Mutating a nanobody against an L7Ae-family protein

The target is a ribosomal protein L7Ae/L30e/S12e/Gadd45 domain-containing protein from the Terrabacteria group.

Target sequence: MNRNKVLGDLGLARRANKLILGEIAAWELMKKGKAILAFLASDAGKNTSKRLVDKSTTYQVRLIRDFTAVELEQAVGLANIKVIALADAQFAQLLIQAIDE

Starting nanobody, numbered sequentially along the chain: QVQLVETGGGLVQAGGSLRLSCVASGGDFSRLNMGWFRQAPGKERDFVAGILPDNGRKYYQDSVKGRFTISRDNAKNTVYLQMNSLKPEDTAVYYCKAAPVDSDKVFPFGGVWGRGTLVTVSS

Predicted starting complex, target first:
């Protein structure tokens, strides 16, 4: 995994308005089969983590848990970010390529 | 790579039943999370039902609970959707989706989709 590239590409996706932010919005995207990829802060609380892991499994969405909330917040330039989802195929592919490096 | 083929769609009157099948090939079916989604004309695609490989735990969208049953046959690499008490609002293209249960395995674009099978429920 190229961690700096993943965080940089998240910043690009944020500026392009391609990030879906927060647990509820990510959940709705997953239910529609539109979520390609999701991020859950590695230090999110146990209840939030269990809910997101269960939902990502149910709706078959790849879940990335390798980044802390601070890392995600700094990458996207926003506070209180624990959950991020993507539906955009181009940005999802960019991120997946950096994740699989 | 995994490939999915749906069959069993068709035209049925309200109150009727259909059984959809999705055959998976090219992977280890016993490790696949299988599910059904649907897209009605002019609407966004929506989750219908899912089934885990390990203990067969099943999940349903609220609007189909009690009417639809998902099941899997690992010997035939097949997932089924039994649809009973069909309503006109169930009219949609139904898509099978597969993804590995292990989150560190890579599937392109968050999983593999079938081409879909059309279900039309007449009033």
């Amino acid at each position: 995994m190229n961690r700096n590239k993943v965080l940089g590409d998240l910043g690009l996706a944020r500026r392009a308005n391609k990030l879906i932010l927060g647990e509820i919005a990510a959940w709705e995207l997953m239910k529609k089969g539109k979520a390609i990829l999701a991020f859950l802060a590695s230090d999110a609380g146990k209840n939030t983590s269990k809910r997101l892991v269960d939902k990502s499994t149910t709706y078959q969405v790849r879940l990335i848990r390798d980044f802390t909330a601070v890392e995600l917040e700094q990458a996207v330039g926003l506070a209180n970010i624990k959950v991020i989802a993507l539906a955009d195929a181009q940005f999802a592919q960019l991120l997946i390529q950096a994740i699989d490096e | 790579q995994v490939q999915l083929v749906e069959t069993g769609g068709g035209l049925v009157q309200a109150g009727g039943s259909l059984r959809l099948s999705c055959v998976a090939s090219g992977g280890d079916f016993s490790r696949l999370n299988m599910g059904w989604f649907r897209q009605a004309p002019g609407k966004e695609r929506d989750f219908v039902a899912g089934i885990l490989p390990d203990n067969g735990r099943k999940y349903y969208q609220d609007s189909v609970k009690g009417r639809f049953t998902i099941s899997r046959d690992n010997a035939k690499n097949t997932v089924y959707l039994q649809m009973n008490s069909l309503k006109p609002e169930d009219t949609a293209v139904y898509y099978c989706k597969a993804a590995p249960v292990d989150s560190d395995k890579v599937f392109p674009f968050g999983g593999v989709w079938g081409r879909g099978t059309l279900v039309t429920v007449s009033s």

All structures and binding effects here come from computation, and none is measured.

Problem 1. The first trial makes N33->A in the binder's CDR1. The asparagine hydrogen bonds to the backbone of target T57, lies against target Q60 and bonds to it through its own backbone. Is the mutation predicted to disrupt association?

Solution. Yes, predicted association weakens, and the starting design remains the current lead. The variant has no reliable docked position. Alanine cannot make the side-chain bond to T57, which probably helps locate the loop.

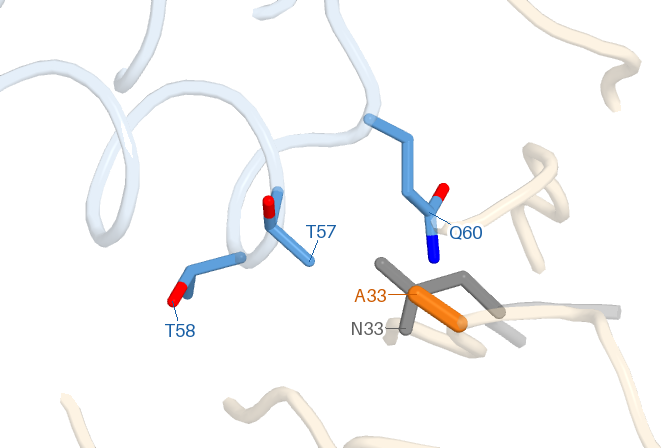
Binder N33->A beside target T57, T58 and Q60, with the old side chain gray, the new one orange and target residues blue. In every panel, a dashed line is a polar contact in that particular model; only those that persist from model to model count as bonds in the text.

Problem 2. Next comes Y59->K + S103->K. Binder Y59, in CDR2, rests on target T58, while S103, in CDR3, grazes target R62 and L63. Which is predicted to bind more tightly, this variant or the current lead?

Solution. The variant, which becomes the current lead. K59 still rests on T58, and K103 brushes target D66. Positive charge may suit the nearby acidic residues, but neither lysine forms a salt bridge and neither can be credited separately.

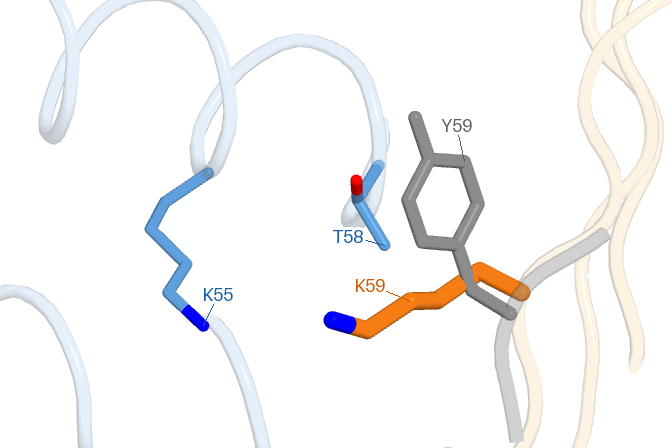
Binder Y59->K beside target K55 and T58.

Problem 3. Binder A98, in CDR3, makes only glancing contact with target Q60. How does predicted affinity change with A98->L?

Solution. It falls sharply, and no convincing complex emerges. Leucine may be too bulky for this spot at the base of the loop.

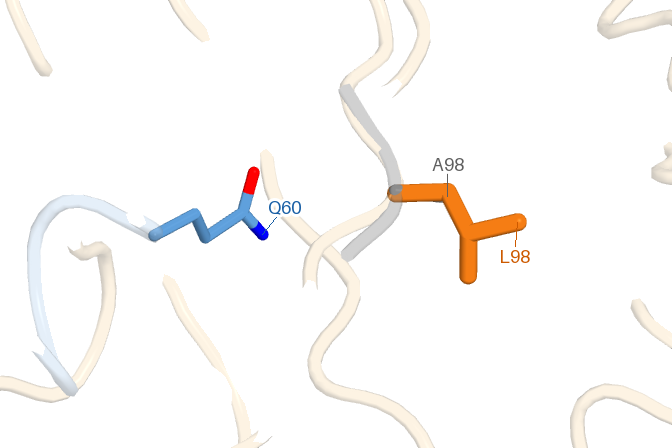
Binder A98->L, laid onto the earlier design's pose, beside target Q60.

Problem 4. Binder K97, in CDR3, hydrogen bonds to the backbone of target Y59 and Q60. It also lies against Q60 and bonds to it through its own backbone. Does K97->Q sacrifice predicted binding strength?

Solution. Yes, a great deal of predicted strength goes, and the binder's placement becomes uncertain. Lysine's long, positively charged side chain suits backbone carbonyl oxygens, and the shorter, neutral glutamine is probably a poor substitute.

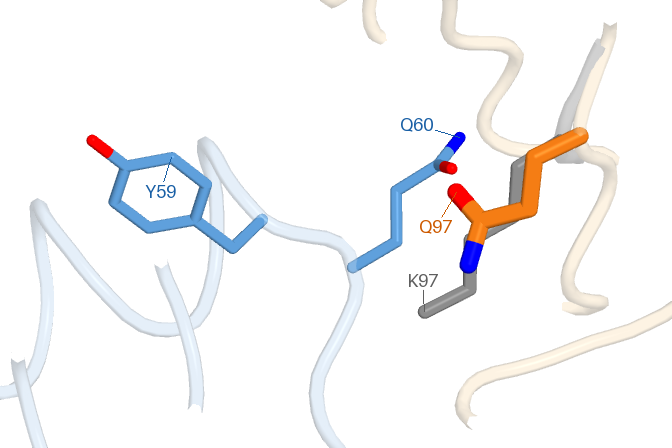
Binder K97->Q beside target Y59 and Q60.

Problem 5. K97->S replaces the same binder lysine, with its bonds to target Y59 and Q60, by a small polar residue. Predicted gain, loss or no change?

Solution. A predicted loss, again without a dependable pose. Both replacements lack lysine's reach and charge, which likely matter here. The contacts do not explain why serine costs less than glutamine.

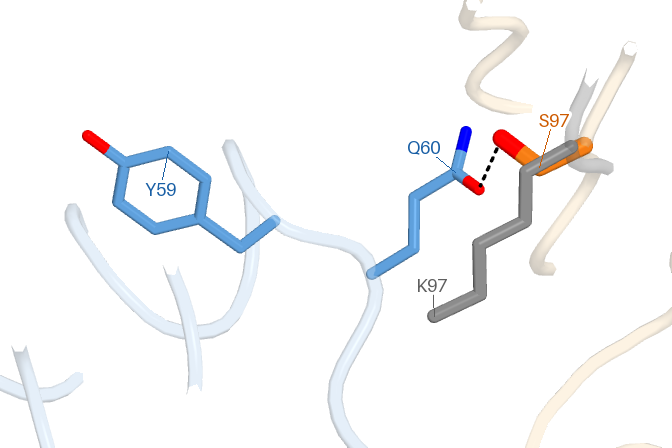
Binder K97->S beside target Y59 and Q60.

Problem 6. Binder G35, in CDR1, just reaches target Q60, and F109, in CDR3, sits against target I36 and Q93. In what direction, if any, would G35->Y + F109->V move predicted binding?

Solution. Steeply downward, with no trustworthy docking. A ring in place of glycine could crowd the interface, and valine offers less surface than phenylalanine. This trial cannot separate the two effects.

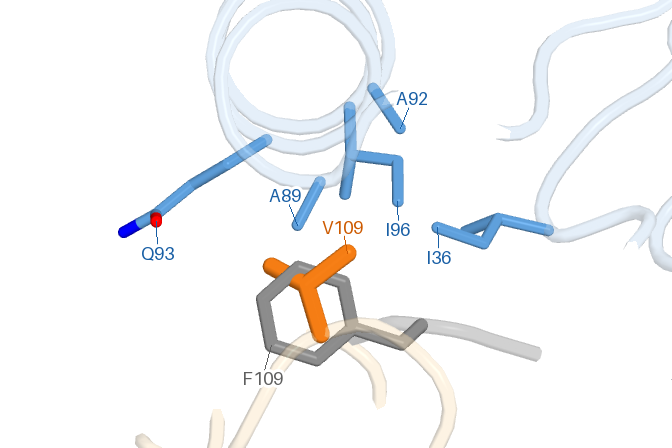
Binder F109->V beside target I36, A89, A92, Q93 and I96.

Problem 7. Binder K59 leans on target T58, and A99, in CDR3, on target Q60. Is K59->R + A99->H expected to disrupt association?

Solution. No, predicted association improves, and this becomes the current lead. R59 keeps T58 and adds a salt bridge to target D54, while H99 covers both Q60 and target R62. Elsewhere, binder R45 picks up a hydrogen bond to the backbone of target G33, and binder F109 leaves target I36. Either mutation could contribute, since both side chains reach a new partner.

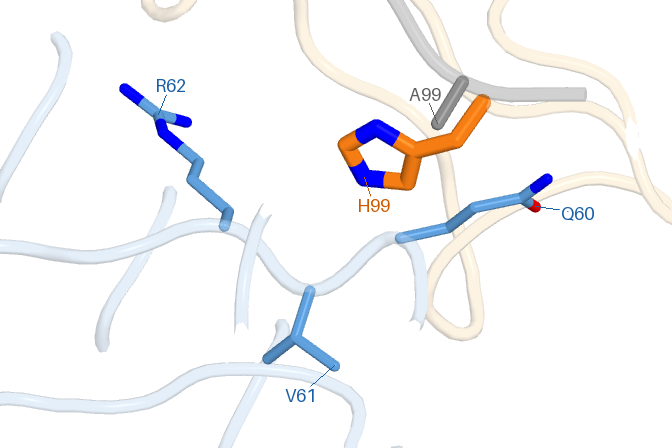
Binder A99->H beside target Q60, V61 and R62.

Problem 8. H99->A removes the binder ring lying against target Q60 and R62 while leaving R59 in place. Is the variant or the current lead predicted to bind more tightly?

Solution. The current lead, by a wide margin. Alanine touches Q60 but not R62, and binder R45 loses its bond to target G33. This isolates the histidine's value, which probably comes from extending the interface to R62.

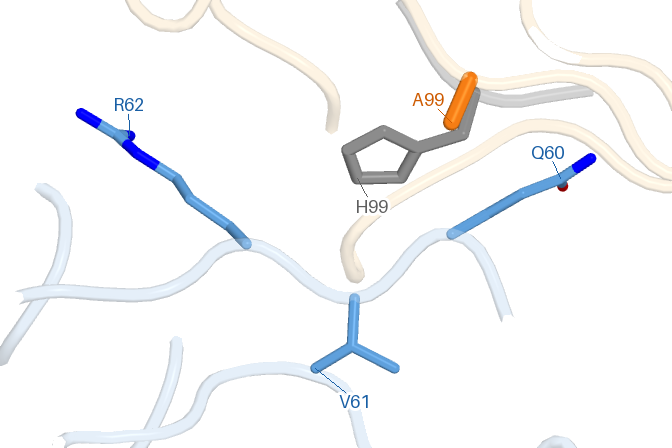
Binder H99->A beside target Q60, V61 and R62.

Problem 9. Binder K105, in CDR3, has no lasting contact with the target. What happens to predicted affinity with K105->Y?

Solution. It rises, and the variant takes over as the current lead. Y105 makes no lasting contact either, though binder F47 now packs against target K31. The effect may be indirect, through loop shape or charge, but the contacts do not settle it.

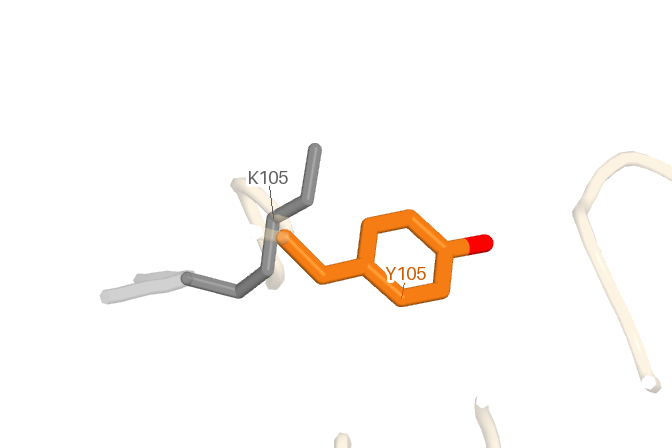
Binder K105->Y, with no target residue close enough to draw.

Problem 10. Binder G35 grazes target Q60, and F109 now rests on target Q93 and I96. Does G35->L + F109->Q cost predicted binding strength?

Solution. Yes, the predicted cost is heavy, and the complex cannot be placed with confidence. Leucine may crowd the space glycine leaves free, and polar glutamine may suit I96 poorly. Either or both could be responsible.

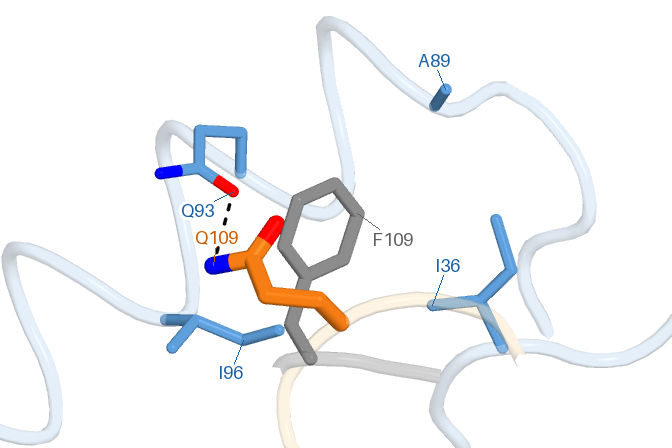
Binder F109->Q beside target I36, A89, Q93 and I96.

Problem 11. Binder F107, in CDR3, does not consistently touch the target. Is F107->V a predicted gain, a loss or no change?

Solution. A large predicted loss. Valine also stays clear of the target, so direct contacts offer no explanation. The ring may support the loop's own fold.

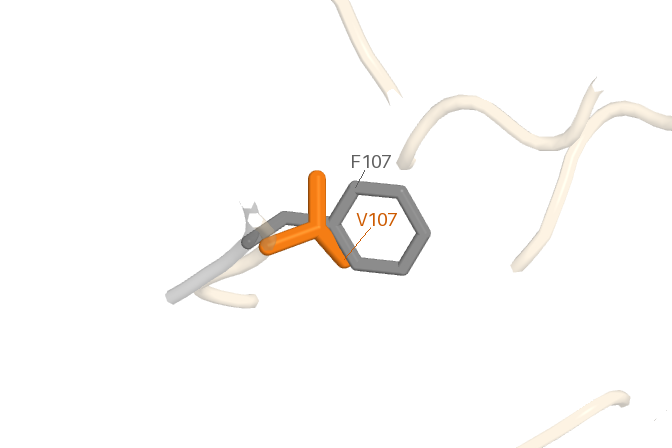
Binder F107->V, with no target residue close enough to draw.

Problem 12. F109->E changes the binder ring that rests on target Q93 and I96. Which way, if at all, does predicted binding move?

Solution. Far downward, with no reliable pose. Pressing a charged carboxylate against the hydrophobic I96 probably strips it of water with little in return.

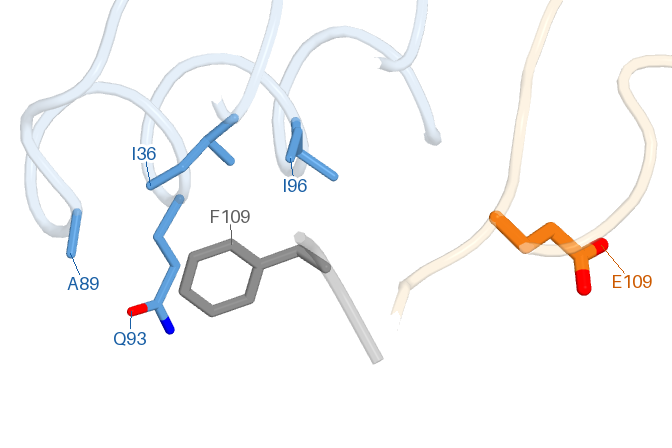
Binder F109->E, laid onto the earlier design's pose, beside target I36, A89, Q93 and I96.

Problem 13. Binder R59 pairs with target D54 and touches T58, while H99 covers target Q60 and R62. Is R59->Y + H99->A predicted to disrupt association?

Solution. Yes, predicted association is badly disrupted. Binder Y59 keeps only T58, and A99 only Q60. H99->A is already costly alone, so the share due to the lost salt bridge is unclear.

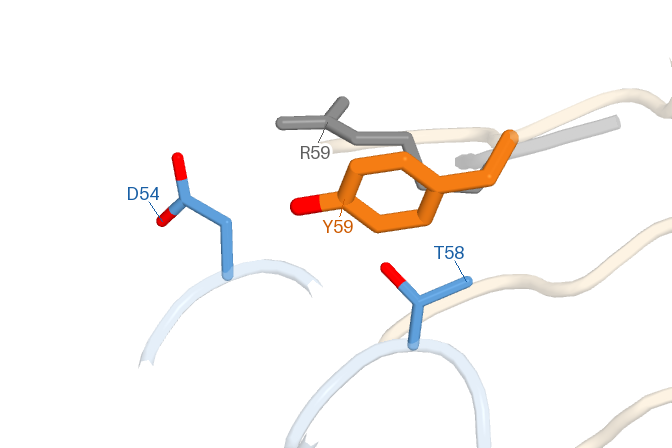
Binder R59->Y beside target D54 and T58.

Problem 14. R59->Q changes only the binder arginine that meets target D54 and T58. Compare the variant with the current lead: which has the tighter predicted binding?

Solution. The current lead does. Glutamine holds on to T58 but loses the salt bridge. Since every residue tried here touches T58, arginine's advantage likely lies in pairing with D54.

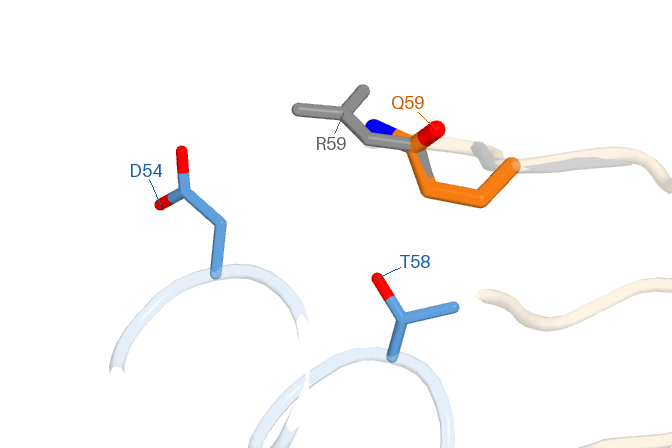
Binder R59->Q beside target D54 and T58.

Problem 15. Binder M34, in CDR1, is only marginally in touch with target Q60. Describe the change in predicted affinity from M34->H.

Solution. Predicted affinity drops steeply. The backbone of H34 hydrogen bonds to Q60, but binder F47 loses its packing against target K31. This methionine usually points into a nanobody's core, where a polar ring could disturb the fold.

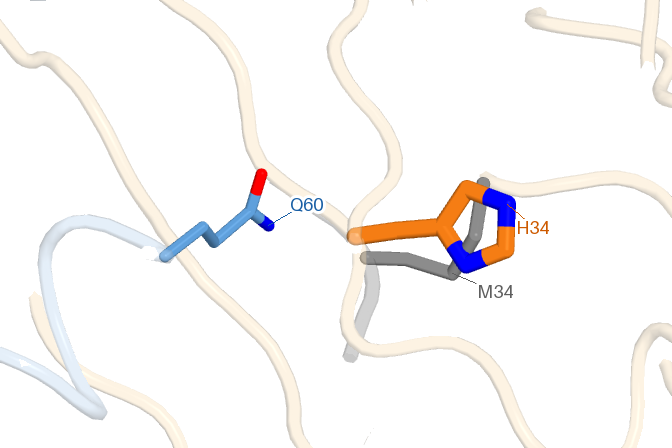
Binder M34->H beside target Q60.

Problem 16. F109->V is now made alone, replacing the binder ring against target Q93 and I96. Does it sacrifice predicted binding strength?

Solution. No, predicted strength improves, and the variant becomes the current lead. Valine keeps both Q93 and I96, suggesting that a compact hydrophobic group is enough. That casts suspicion on G35->Y in trial 6, although the surrounding sequence has since changed.

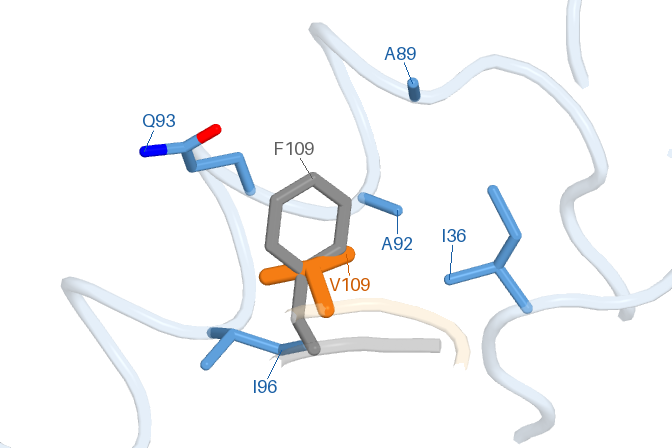
Binder F109->V beside target I36, A89, A92, Q93 and I96.

Problem 17. Binder N33 bonds to the backbone of target T57 and contacts target Q60. Does N33->L bring a predicted gain, a loss or no change?

Solution. A large predicted loss. Leucine lies against both residues and keeps the backbone bond to Q60, but the bond to T57 disappears, as does binder L52's contact with T57. Together with the alanine result, this suggests the position needs a hydrogen-bonding side chain.

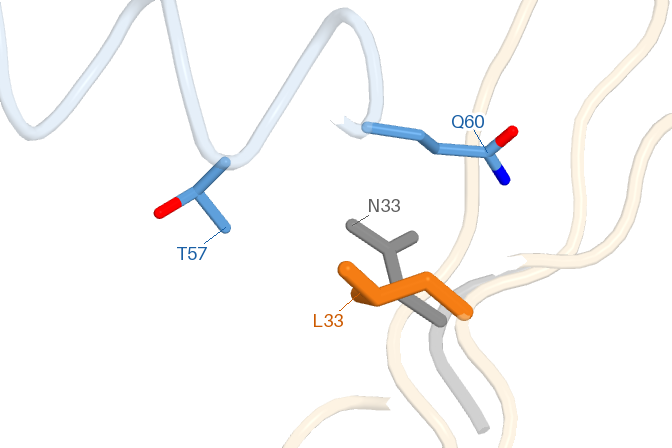
Binder N33->L beside target T57 and Q60.

Problem 18. Binder A98 skims target Q60. In what direction, if any, does A98->I shift predicted binding?

Solution. Strongly downward. The backbones of binder I98 and H99 gain hydrogen bonds to Q60, and V109 reaches target I36. However, binder R59 loses its salt bridge to target D54, and V109 leaves target I96. As with leucine, the extra bulk probably pushes the binder out of position.

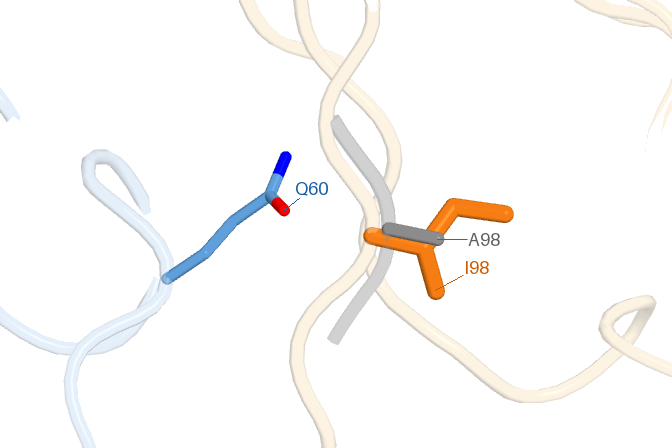
Binder A98->I beside target Q60.

Problem 19. Binder H99 lies against target Q60 and R62, and V109 against target Q93 and I96. Is H99->A + V109->Y expected to disrupt association?

Solution. Yes, predicted association suffers greatly. Y109 packs against Q93 and hydrogen bonds to it but loses I96, and A99 loses R62. Binder F37 and K97 gain contacts with target Y59, while binder L52 leaves target T57. Removing the histidine could account for the drop, so tyrosine's own effect is unresolved.

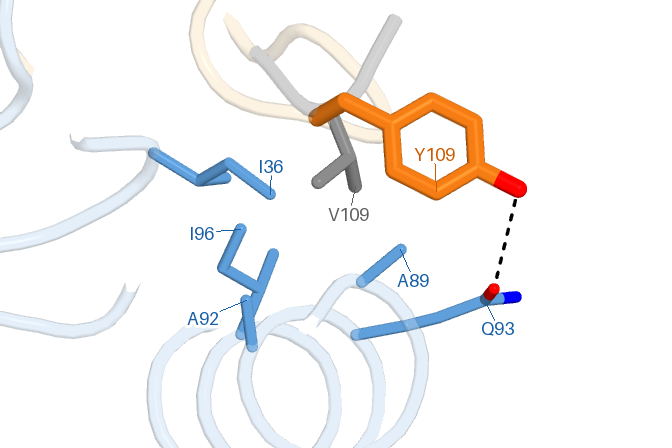
Binder V109->Y beside target I36, A89, A92, Q93 and I96.

The best design is the one from trial 16, carrying Y59->R + A99->H + S103->K + K105->Y + F109->V. It has a confidently modelled interface and is predicted to bind far better than the start.

Final sequence: QVQLVETGGGLVQAGGSLRLSCVASGGDFSRLNMGWFRQAPGKERDFVAGILPDNGRKRYQDSVKGRFTISRDNAKNTVYLQMNSLKPEDTAVYYCKAHPVDKDYVFPVGGVWGRGTLVTVSS

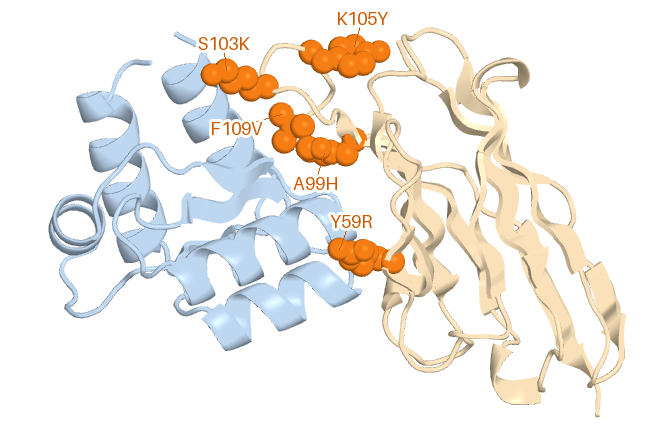
The final complex, with the target pale blue, the binder pale orange and the side chains that differ from the start as orange spheres.

Against this target, the predictions favor a binder that surrounds target Q60 and bonds to the backbone nearby, using asparagine at binder position 33 and lysine at 97. They also favor arginine at 59 for target D54, histidine at 99 for target Q60 and R62, and a compact hydrophobic residue at 109 for target Q93 and I96. Binder framework residues F37, E44, R45, F47 and W113 hold the target's K31 to K34 stretch, with E44 forming salt bridges to K32 and K34, though no trial tests them.

Binder Y105 and F107 are favored despite making no steady target contact, while the value of K103 alone is unknown. The predictions argue against bulk at binder position 98, histidine in place of M34 and negative charge at 109. Keeping G35 also looks prudent, although it is only ever changed alongside another residue.